Side-chain changes in an antibody Fv modelled against ribosomal protein bS16

The starting design was an antibody Fv that sat across a helix and the neighbouring strands of bacterial small ribosomal subunit protein bS16, with the heavy chain making most of the contact. All the structures and outcomes described here were computed from predicted complexes and their interfaces, and none was measured.

Target sequence: MVVIRLARGGAKKRPFFNIVAADSRNRRDGRFIERVGYYNPVASGAEKGLVVNTERLAYWEQNGAQLSPTVARLVKQAAKAAA

Starting design: VH: EVQLVESGGGLVQPGGSLRLSCAASGFIIRYYTMNWVRQAPGKGLEWVGEILNIYKGGTTHYAESVKGRFTISRDDSKNSLYLQMNSLKTEDTAVYYCARILRLEFPSERPKDLSDPWGQGTTVTVSS VL: DIVMTQTPLSLSVTPGQPASISCKSSQSLQNLFGINHLNWVLQKPGQSPQRLIYEASYRDSGVPDRFSGSGSGTDFTLKISRVEAEDVGVYYCMQFLRPPTFGQGTKLEIK

Predicted starting complex, target first:
């Protein structure tokens, strides 16, 4: 089963997360299929805090992938802000 | 497999109204930004408007030539896109297409396997 | 709005010969991540438009390798190395960095 989840990335002292499509049977920090975005909780200035290729997210969700609770919250918050 | 089918075109007088429909199959329409594009007889393609996907809040945008007269909507229960056209003018005469036009915001590590389907078009003629 | 200007507006080409179409935008089509938000679209006679080239340089599935796209920023080119009869139609460049806009189209005909 494919899940859309956060995976750690970025600099050692600065939290940064890739948003990835991965096989749920893989270890959390193991191989993934596709990076569909990122989440930077400490973004400042011109930095974007959340970027998602929404068409890639749509592709996975339509094909049965489940969003992790954290990804679902981030996407829902972004959608409300844009509306 | 993925398909778009427009309907609702016809002959209408200037100042009249018409509603176009676009039925989607093979994908769930609310997850994708959808577009209306028109082509006047013997002319090129002209973007009419869009409705953004649910991840971007479903916001609509319109070409200046139709702003205030045309309204795009979506009915998730029927997996359909609509174009409500009011105060029609003779220059609105065209074939109207619905289209899914994909864009990526940053480089993908995966091949692009999603298509950009266009419907067959429906003809609107605005004439006295 | 981003204005897209195509040249030439019409081409008449002997089969087997090359063709080249230019597309210029009124502002850069690169986003923050370096993606050129430009597609090439072909409308064959009596058909709906279809995507040929996405993101300036990538061929869509099933598009022959005689088609190539190049360029970046504001200047883009579509080349056909050897024109064939099935290549007739109208070619549009289209930007999607903002709400989409199209070039005027380039009509390709066979001599």
């Amino acid at each position: 089963m494919v899940v859309i989840r956060l995976a750690r990335g970025g600099a050692k002292k600065r939290p940064f997360f890739n948003i990835v499509a991965a096989d749920s049977r893989n270890r959390r920090d193991g191989r993934f299929i596709e990076r569909v975005g990122y989440y930077n909780p400490v973004a400042s200035g011109a930095e974007k805090g959340l970027v998602v290729n929404t068409e890639r997210l749509a592709y996975w969700e339509q094909n049965g992938a489940q969003l992790s609770p954290t990804v679902a919250r981030l996407v829902k918050q972004a959608a409300k802000a844009a509306a | 497999e993925v398909q778009l089918v427009e309907s609702g075109g016809g002959l209408v007088q200037p100042g009249g109204s018409l509603r176009l429909s676009c039925a989607a199959s093979g994908f769930i329409i609310r997850y994708y930004t959808m577009n209306w594009v028109r082509q006047a007889p013997g002319k090129g393609l002209e973007w009419v408007g869009e409705i953004l996907n649910i991840y971007k809040g479903g916001t609509t945008h319109y070409a200046e030539s139709v702003k205030g007269r045309f309204t795009i909507s979506r009915d998730d229960s029927k997996n359909s896109l609509y174009l409500q056209m009011n105060s029609l003018k003779t220059e609105d005469t065209a074939v109207y297409y619905c289209a899914r036009i994909l864009r990526l915001e940053f480089p993908s590590e995966r091949p692009k396997d999603l298509s950009d389907p266009w419907g067959q078009g429906t003809t609107v003629t605005v004439s006295s | 709005d981003i204005v897209m200007t195509q040249t030439p507006l019409s081409l008449s080409v002997t089969p087997g010969q090359p063709a080249s179409i230019s597309c210029k935008s009124s502002q850069s089509l690169q986003n923050l991540f370096g993606i050129n938000h430009l597609n090439w679209v072909l409308q064959k006679p009596g058909q709906s438009p279809q995507r040929l080239i996405y993101e300036a340089s990538y061929r869509d599935s099933g598009v022959p390798d005689r088609f190539s796209g190049s360029g970046s920023g504001t200047d883009f080119t579509l080349k056909i190395s050897r024109v064939e009869a099935e290549d007739v139609g109208v070619y549009y460049c289209m930007q999607f960095l903002r709400p989409p806009t199209f070039g005027q189209g380039t009509k390709l005909e066979i001599k």

Binder residues carry the prefix H: or L: for the heavy or light chain, and target residues have no prefix. Numbering is sequential along each chain rather than by an antibody scheme.

CDR-H1 lay against the target helix, with H:I28, H:Y31 and H:Y32 gathered around A58 and Q62. From CDR-H2, H:Y55 reached between that helix and V75, while H:N53 and H:K56 met T54. CDR-H3 covered E55, R56 and Y59 and extended to the strands, where it placed H:F106. Nearby, L:F33 rested on Y38 and V51. Each variant was made from the best design so far, called the template, and compared with it.

H:D113L was predicted to be neutral. The CDR-H3 aspartate had formed a salt bridge with R56 and a hydrogen bond with Y59, whereas leucine found no lasting partner. A salt bridge appeared between H:E105 and K48 and may have offset the loss, or the exposed polar contacts may have been worth little. The template was unchanged.

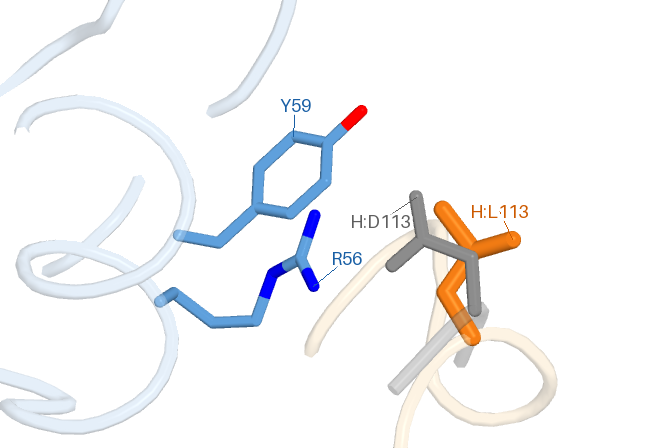
H:D113L beside R56 and Y59, with the old side chain in gray, the new one in orange and target residues in blue. Only one of the repeated predictions is pictured each time, with dashes for its possible hydrogen bonds; a bond that most other predictions lack is treated as absent in the text.

With H:Y55Q, in CDR-H2, the modelled interface deteriorated sharply. The tyrosine had lain against T54, L57, A58 and V75 and hydrogen-bonded to E61. With glutamine, the complex could no longer be placed reliably. Glutamine can form hydrogen bonds too, so the likelier deficit was the broad ring that had covered this mostly nonpolar patch. The tyrosine stayed.

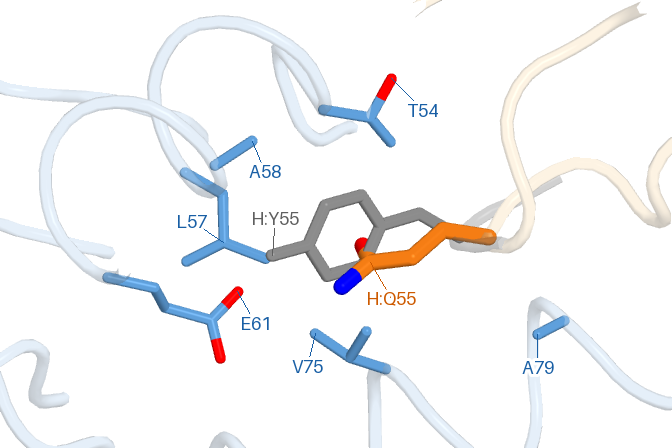
H:Y55Q with T54, L57, A58, E61, V75 and A79.

L:L32S came out level in the prediction and was not kept. This CDR-L1 leucine had only grazed K48, and the shorter serine made no consistent contact, so there was apparently little to lose.

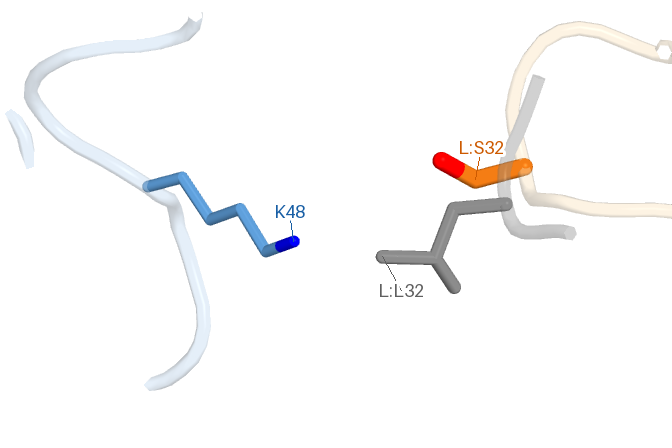
L:L32S near K48.

H:L102Y, in CDR-H3, made no appreciable difference to predicted binding. Tyrosine leaned on E55 as leucine had. Elsewhere, H:Y55 and H:S108 gained hydrogen bonds to the backbones of L57 and R35, respectively, and H:E109 met E34, but H:D113 lost its salt bridge to R56 and its packing against Y59. The gains and losses may have cancelled, and the template stood.

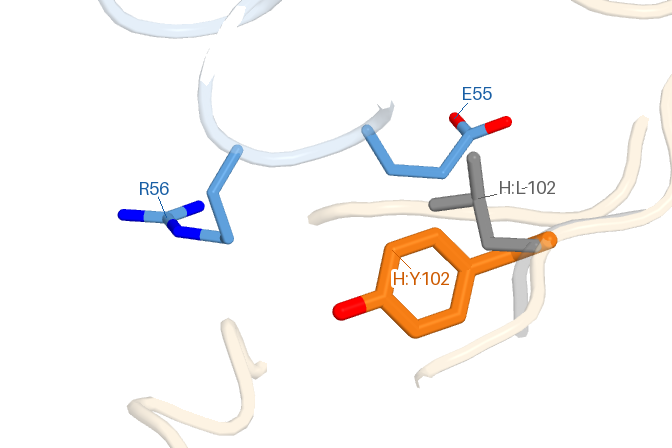
H:L102Y next to E55 and R56.

The combination H:Y32R/H:D113S/H:L114H was predicted to be neutral. In CDR-H1, arginine kept the tyrosine's contact with A58, gave up Q62, and engaged E55 through a salt bridge and a hydrogen bond to its backbone. In CDR-H3, serine and histidine let go of the helix around E55, R56 and Y59. H:I28 also lost its hydrogen bond to Q62, while H:S108 and H:E109 gained contacts on the strand. This looked like a trade in which no substitution's share could be separated, and none was carried forward.

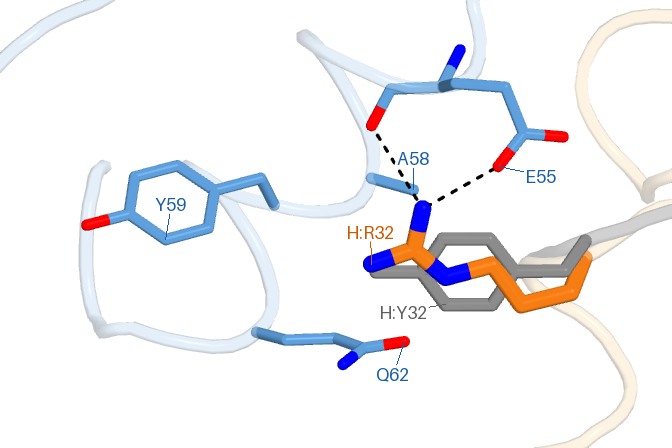
H:Y32R with E55, A58, Y59 and Q62.

H:L102I was predicted to improve binding and became the template. Isoleucine sat against E55 just as leucine had, and the only new feature was that H:R110 came close to R56, a pairing of like charges that would ordinarily be unfavorable. The contacts therefore did not explain the gain. A β-branched side chain might have helped set the shape of CDR-H3, but that is conjecture.

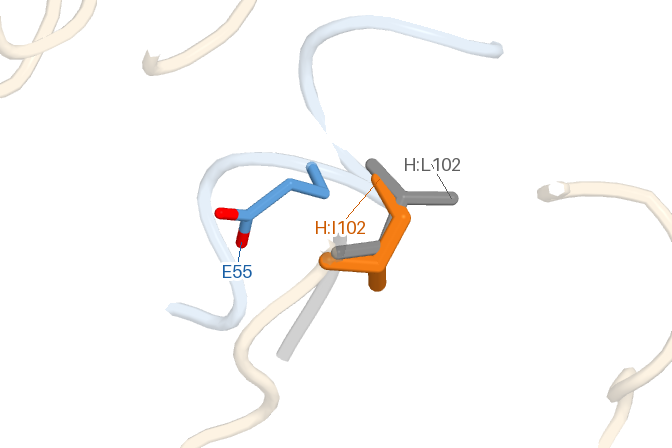
H:L102I beside E55.

H:D113P came out behind the new template in the prediction and was dropped. The salt bridge to R56 and the packing against Y59 disappeared, while H:Y32 picked up Q62. Leucine and serine had shed the same aspartate contacts in earlier variants without a net cost, so proline itself was the more plausible cause. It restricts the backbone and lacks an amide hydrogen, either of which could have disturbed the loop.

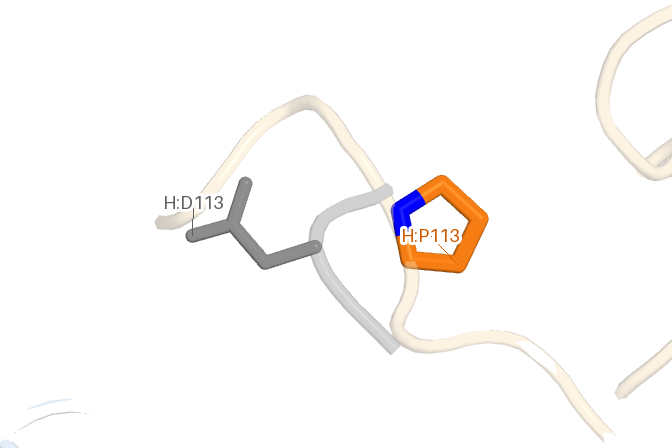
H:D113P, with the earlier binder superposed on the variant's pose.

H:Y32L/H:N53L/H:Y55V was far less likely to bind, by the model. In the template, H:Y32 had touched A58, H:N53 had hydrogen-bonded to T54, and H:Y55 had spanned the patch from T54 to V75. The variant had no dependable docking arrangement and was discarded. Aliphatic side chains cannot supply those positions' hydrogen bonds, and valine has much less reach than tyrosine. Losing H:Y55 may have been enough, given the glutamine result, although the other substitutions could have contributed.

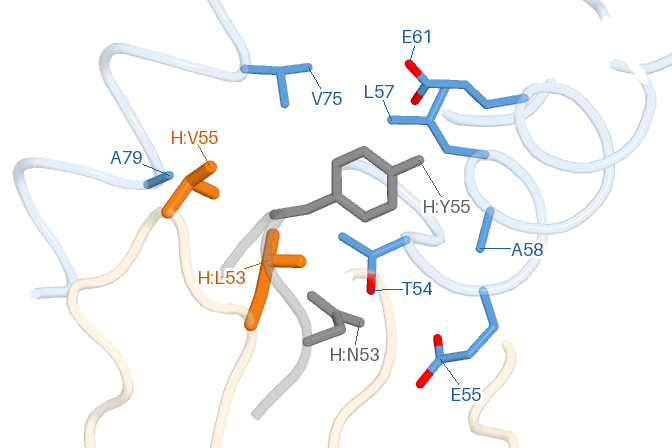
H:Y55V and H:N53L superposed on the template's pose, with T54, E55, L57, A58, E61, V75 and A79.

H:F106N was predicted to be strongly deleterious. The CDR-H3 phenylalanine had spread over R35, V36, G37, V51 and N53, with its backbone hydrogen-bonded to N53. With asparagine, the model could not settle on a convincing complex. Glycine leaves a strand's surface open for a bulky nonpolar group, and a small polar amide was probably a poor cover for the area around G37. The template kept its phenylalanine.

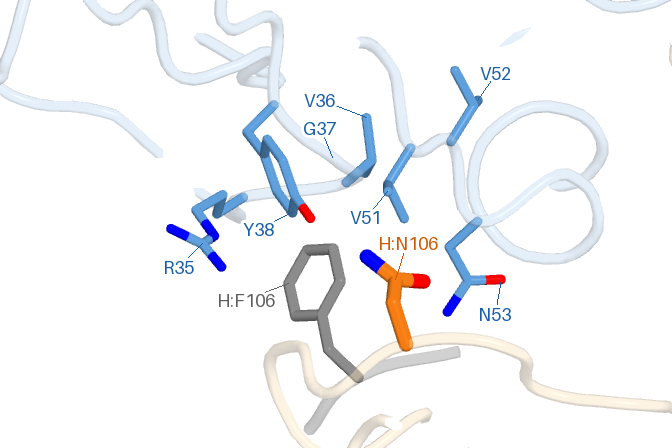
H:F106N with the target segments R35 to Y38 and V51 to N53.

The modelled interface improved with H:Y31L, which joined H:L102I in the template. In CDR-H1, leucine preserved the packing against A58 and Q62 but no longer reached E61, and over in CDR-H3, H:R110 came to rest on W60. A more compact nonpolar side chain may have let the Fv seat better along the helix.

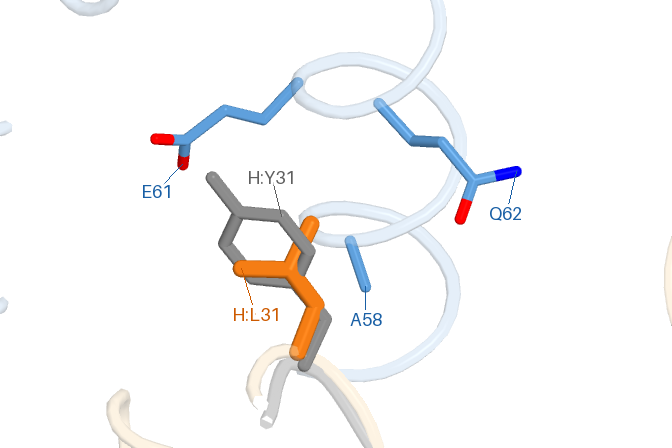
H:Y31L with A58, E61 and Q62.

H:R110Y left predicted binding about where it was. The arginine had lain against E34 and W60, close to the positive charge of R56. Tyrosine kept E34, hydrogen-bonded to the backbone of I33, and used its own backbone to bond with R56, but it lost W60. The tidier electrostatics brought no net advantage, and the arginine remained.

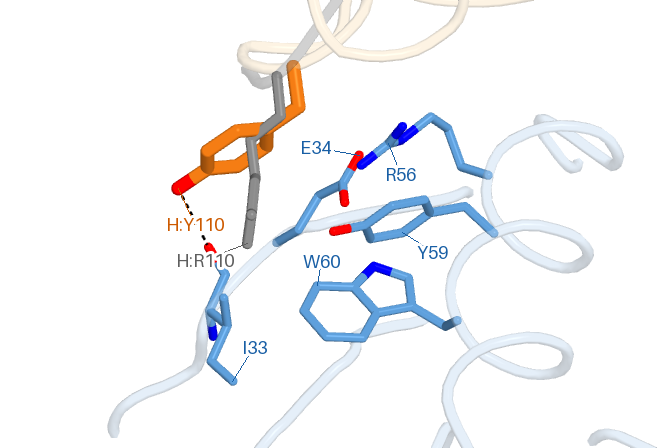
H:R110Y among I33, E34, R56, Y59 and W60.

H:F27A was neither more nor less likely to bind, by the model. Both residues at this CDR-H1 position only brushed Q62, suggesting that the ring did little at the interface. H:G26 and H:Y32 gained hydrogen bonds to Q62 and H:L31 reached E61, but the substitution was not adopted.

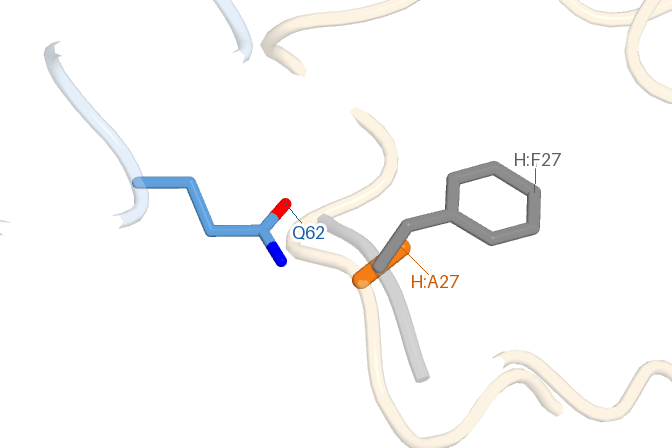
H:F27A near Q62.

H:R103K/H:F106I/L:L32E came out ahead in the prediction, and all three substitutions entered the template. H:K103, like the arginine before it, scarcely reached E55. H:I106 covered R35 and G37 and kept the backbone hydrogen bond to N53, though it lacked the ring's packing against V36, V51 and N53. H:R110 lost contact with E34. On the light chain, L:E32 turned a glancing approach to K48 into a salt bridge. That charge pair was an attractive explanation, since serine had gained nothing there, but no variant isolated it. Set beside the asparagine result, the isoleucine suggested that heavy-chain position 106 needed nonpolar bulk more than an aromatic ring.

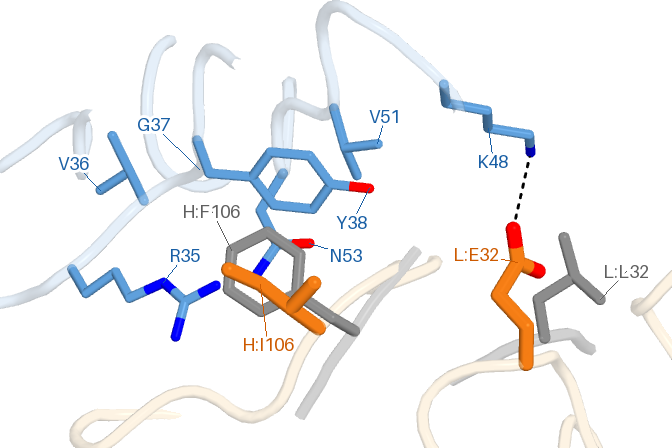
H:F106I and L:L32E with R35 to Y38, K48, V51 and N53.

For H:G26A, the predicted effect was neutral. Glycine and alanine both sat at the fringe of the CDR-H1 contact, just within reach of Q62, and the added methyl group found nothing new. H:L114 lost its packing against R56 at no evident cost. The template was retained.

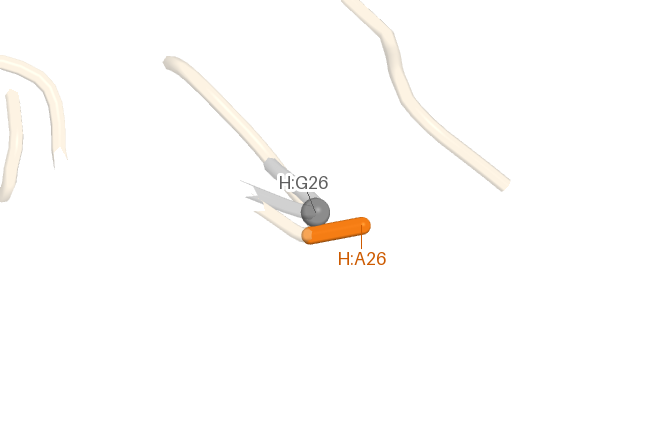
H:G26A in CDR-H1.

L:L97F, in CDR-L3, was on a par with the template in the prediction and was not taken up. Neither side chain engaged the target consistently. H:Y32 gained hydrogen bonds to Q62 and the backbone of Y59, and H:E109 met E34, but these indirect shifts yielded no overall benefit.

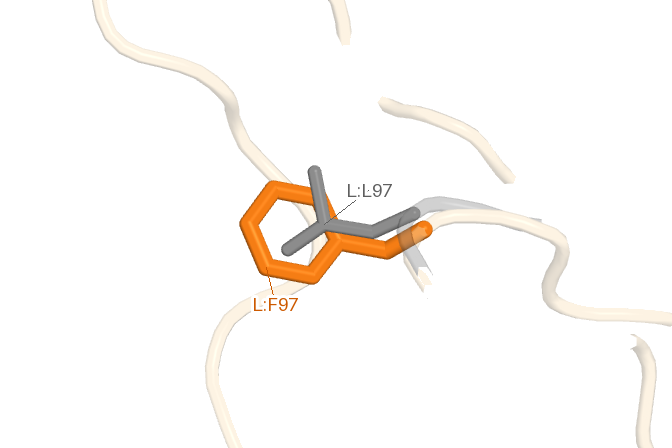
L:L97F in CDR-L3.

The best design was therefore H:Y31L/H:L102I/H:R103K/H:F106I/L:L32E. It came out far ahead of the start in the prediction, and its interface was modelled with confidence.

Final design: VH: EVQLVESGGGLVQPGGSLRLSCAASGFIIRLYTMNWVRQAPGKGLEWVGEILNIYKGGTTHYAESVKGRFTISRDDSKNSLYLQMNSLKTEDTAVYYCARIIKLEIPSERPKDLSDPWGQGTTVTVSS VL: DIVMTQTPLSLSVTPGQPASISCKSSQSLQNEFGINHLNWVLQKPGQSPQRLIYEASYRDSGVPDRFSGSGSGTDFTLKISRVEAEDVGVYYCMQFLRPPTFGQGTKLEIK

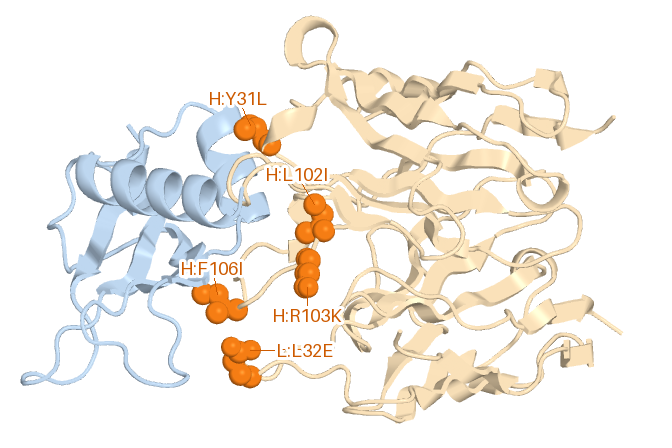
The final complex, with the target in pale blue, the binder in pale orange and the side chains that differ from the start as orange spheres.

Taken together, the predictions favored a binder anchored on two largely nonpolar patches of bS16. One took tyrosine at H:55, lying against T54, L57, A58 and V75 and hydrogen-bonding to E61. The other took a bulky hydrophobe at H:106, phenylalanine or isoleucine, over G37 with its backbone bonded to N53. Around these anchors, the model preferred leucine at H:31 against A58 and Q62, isoleucine at H:102 against E55 and, less certainly, glutamate at L:32 opposite K48. The salt bridge from H:113 appeared dispensable, and extra hydrogen bonds at the rim did not reliably help. What the predictions argued against was a smaller polar side chain at either anchor, aliphatic replacement of H:Y32, H:N53 and H:Y55 together, and proline at H:113.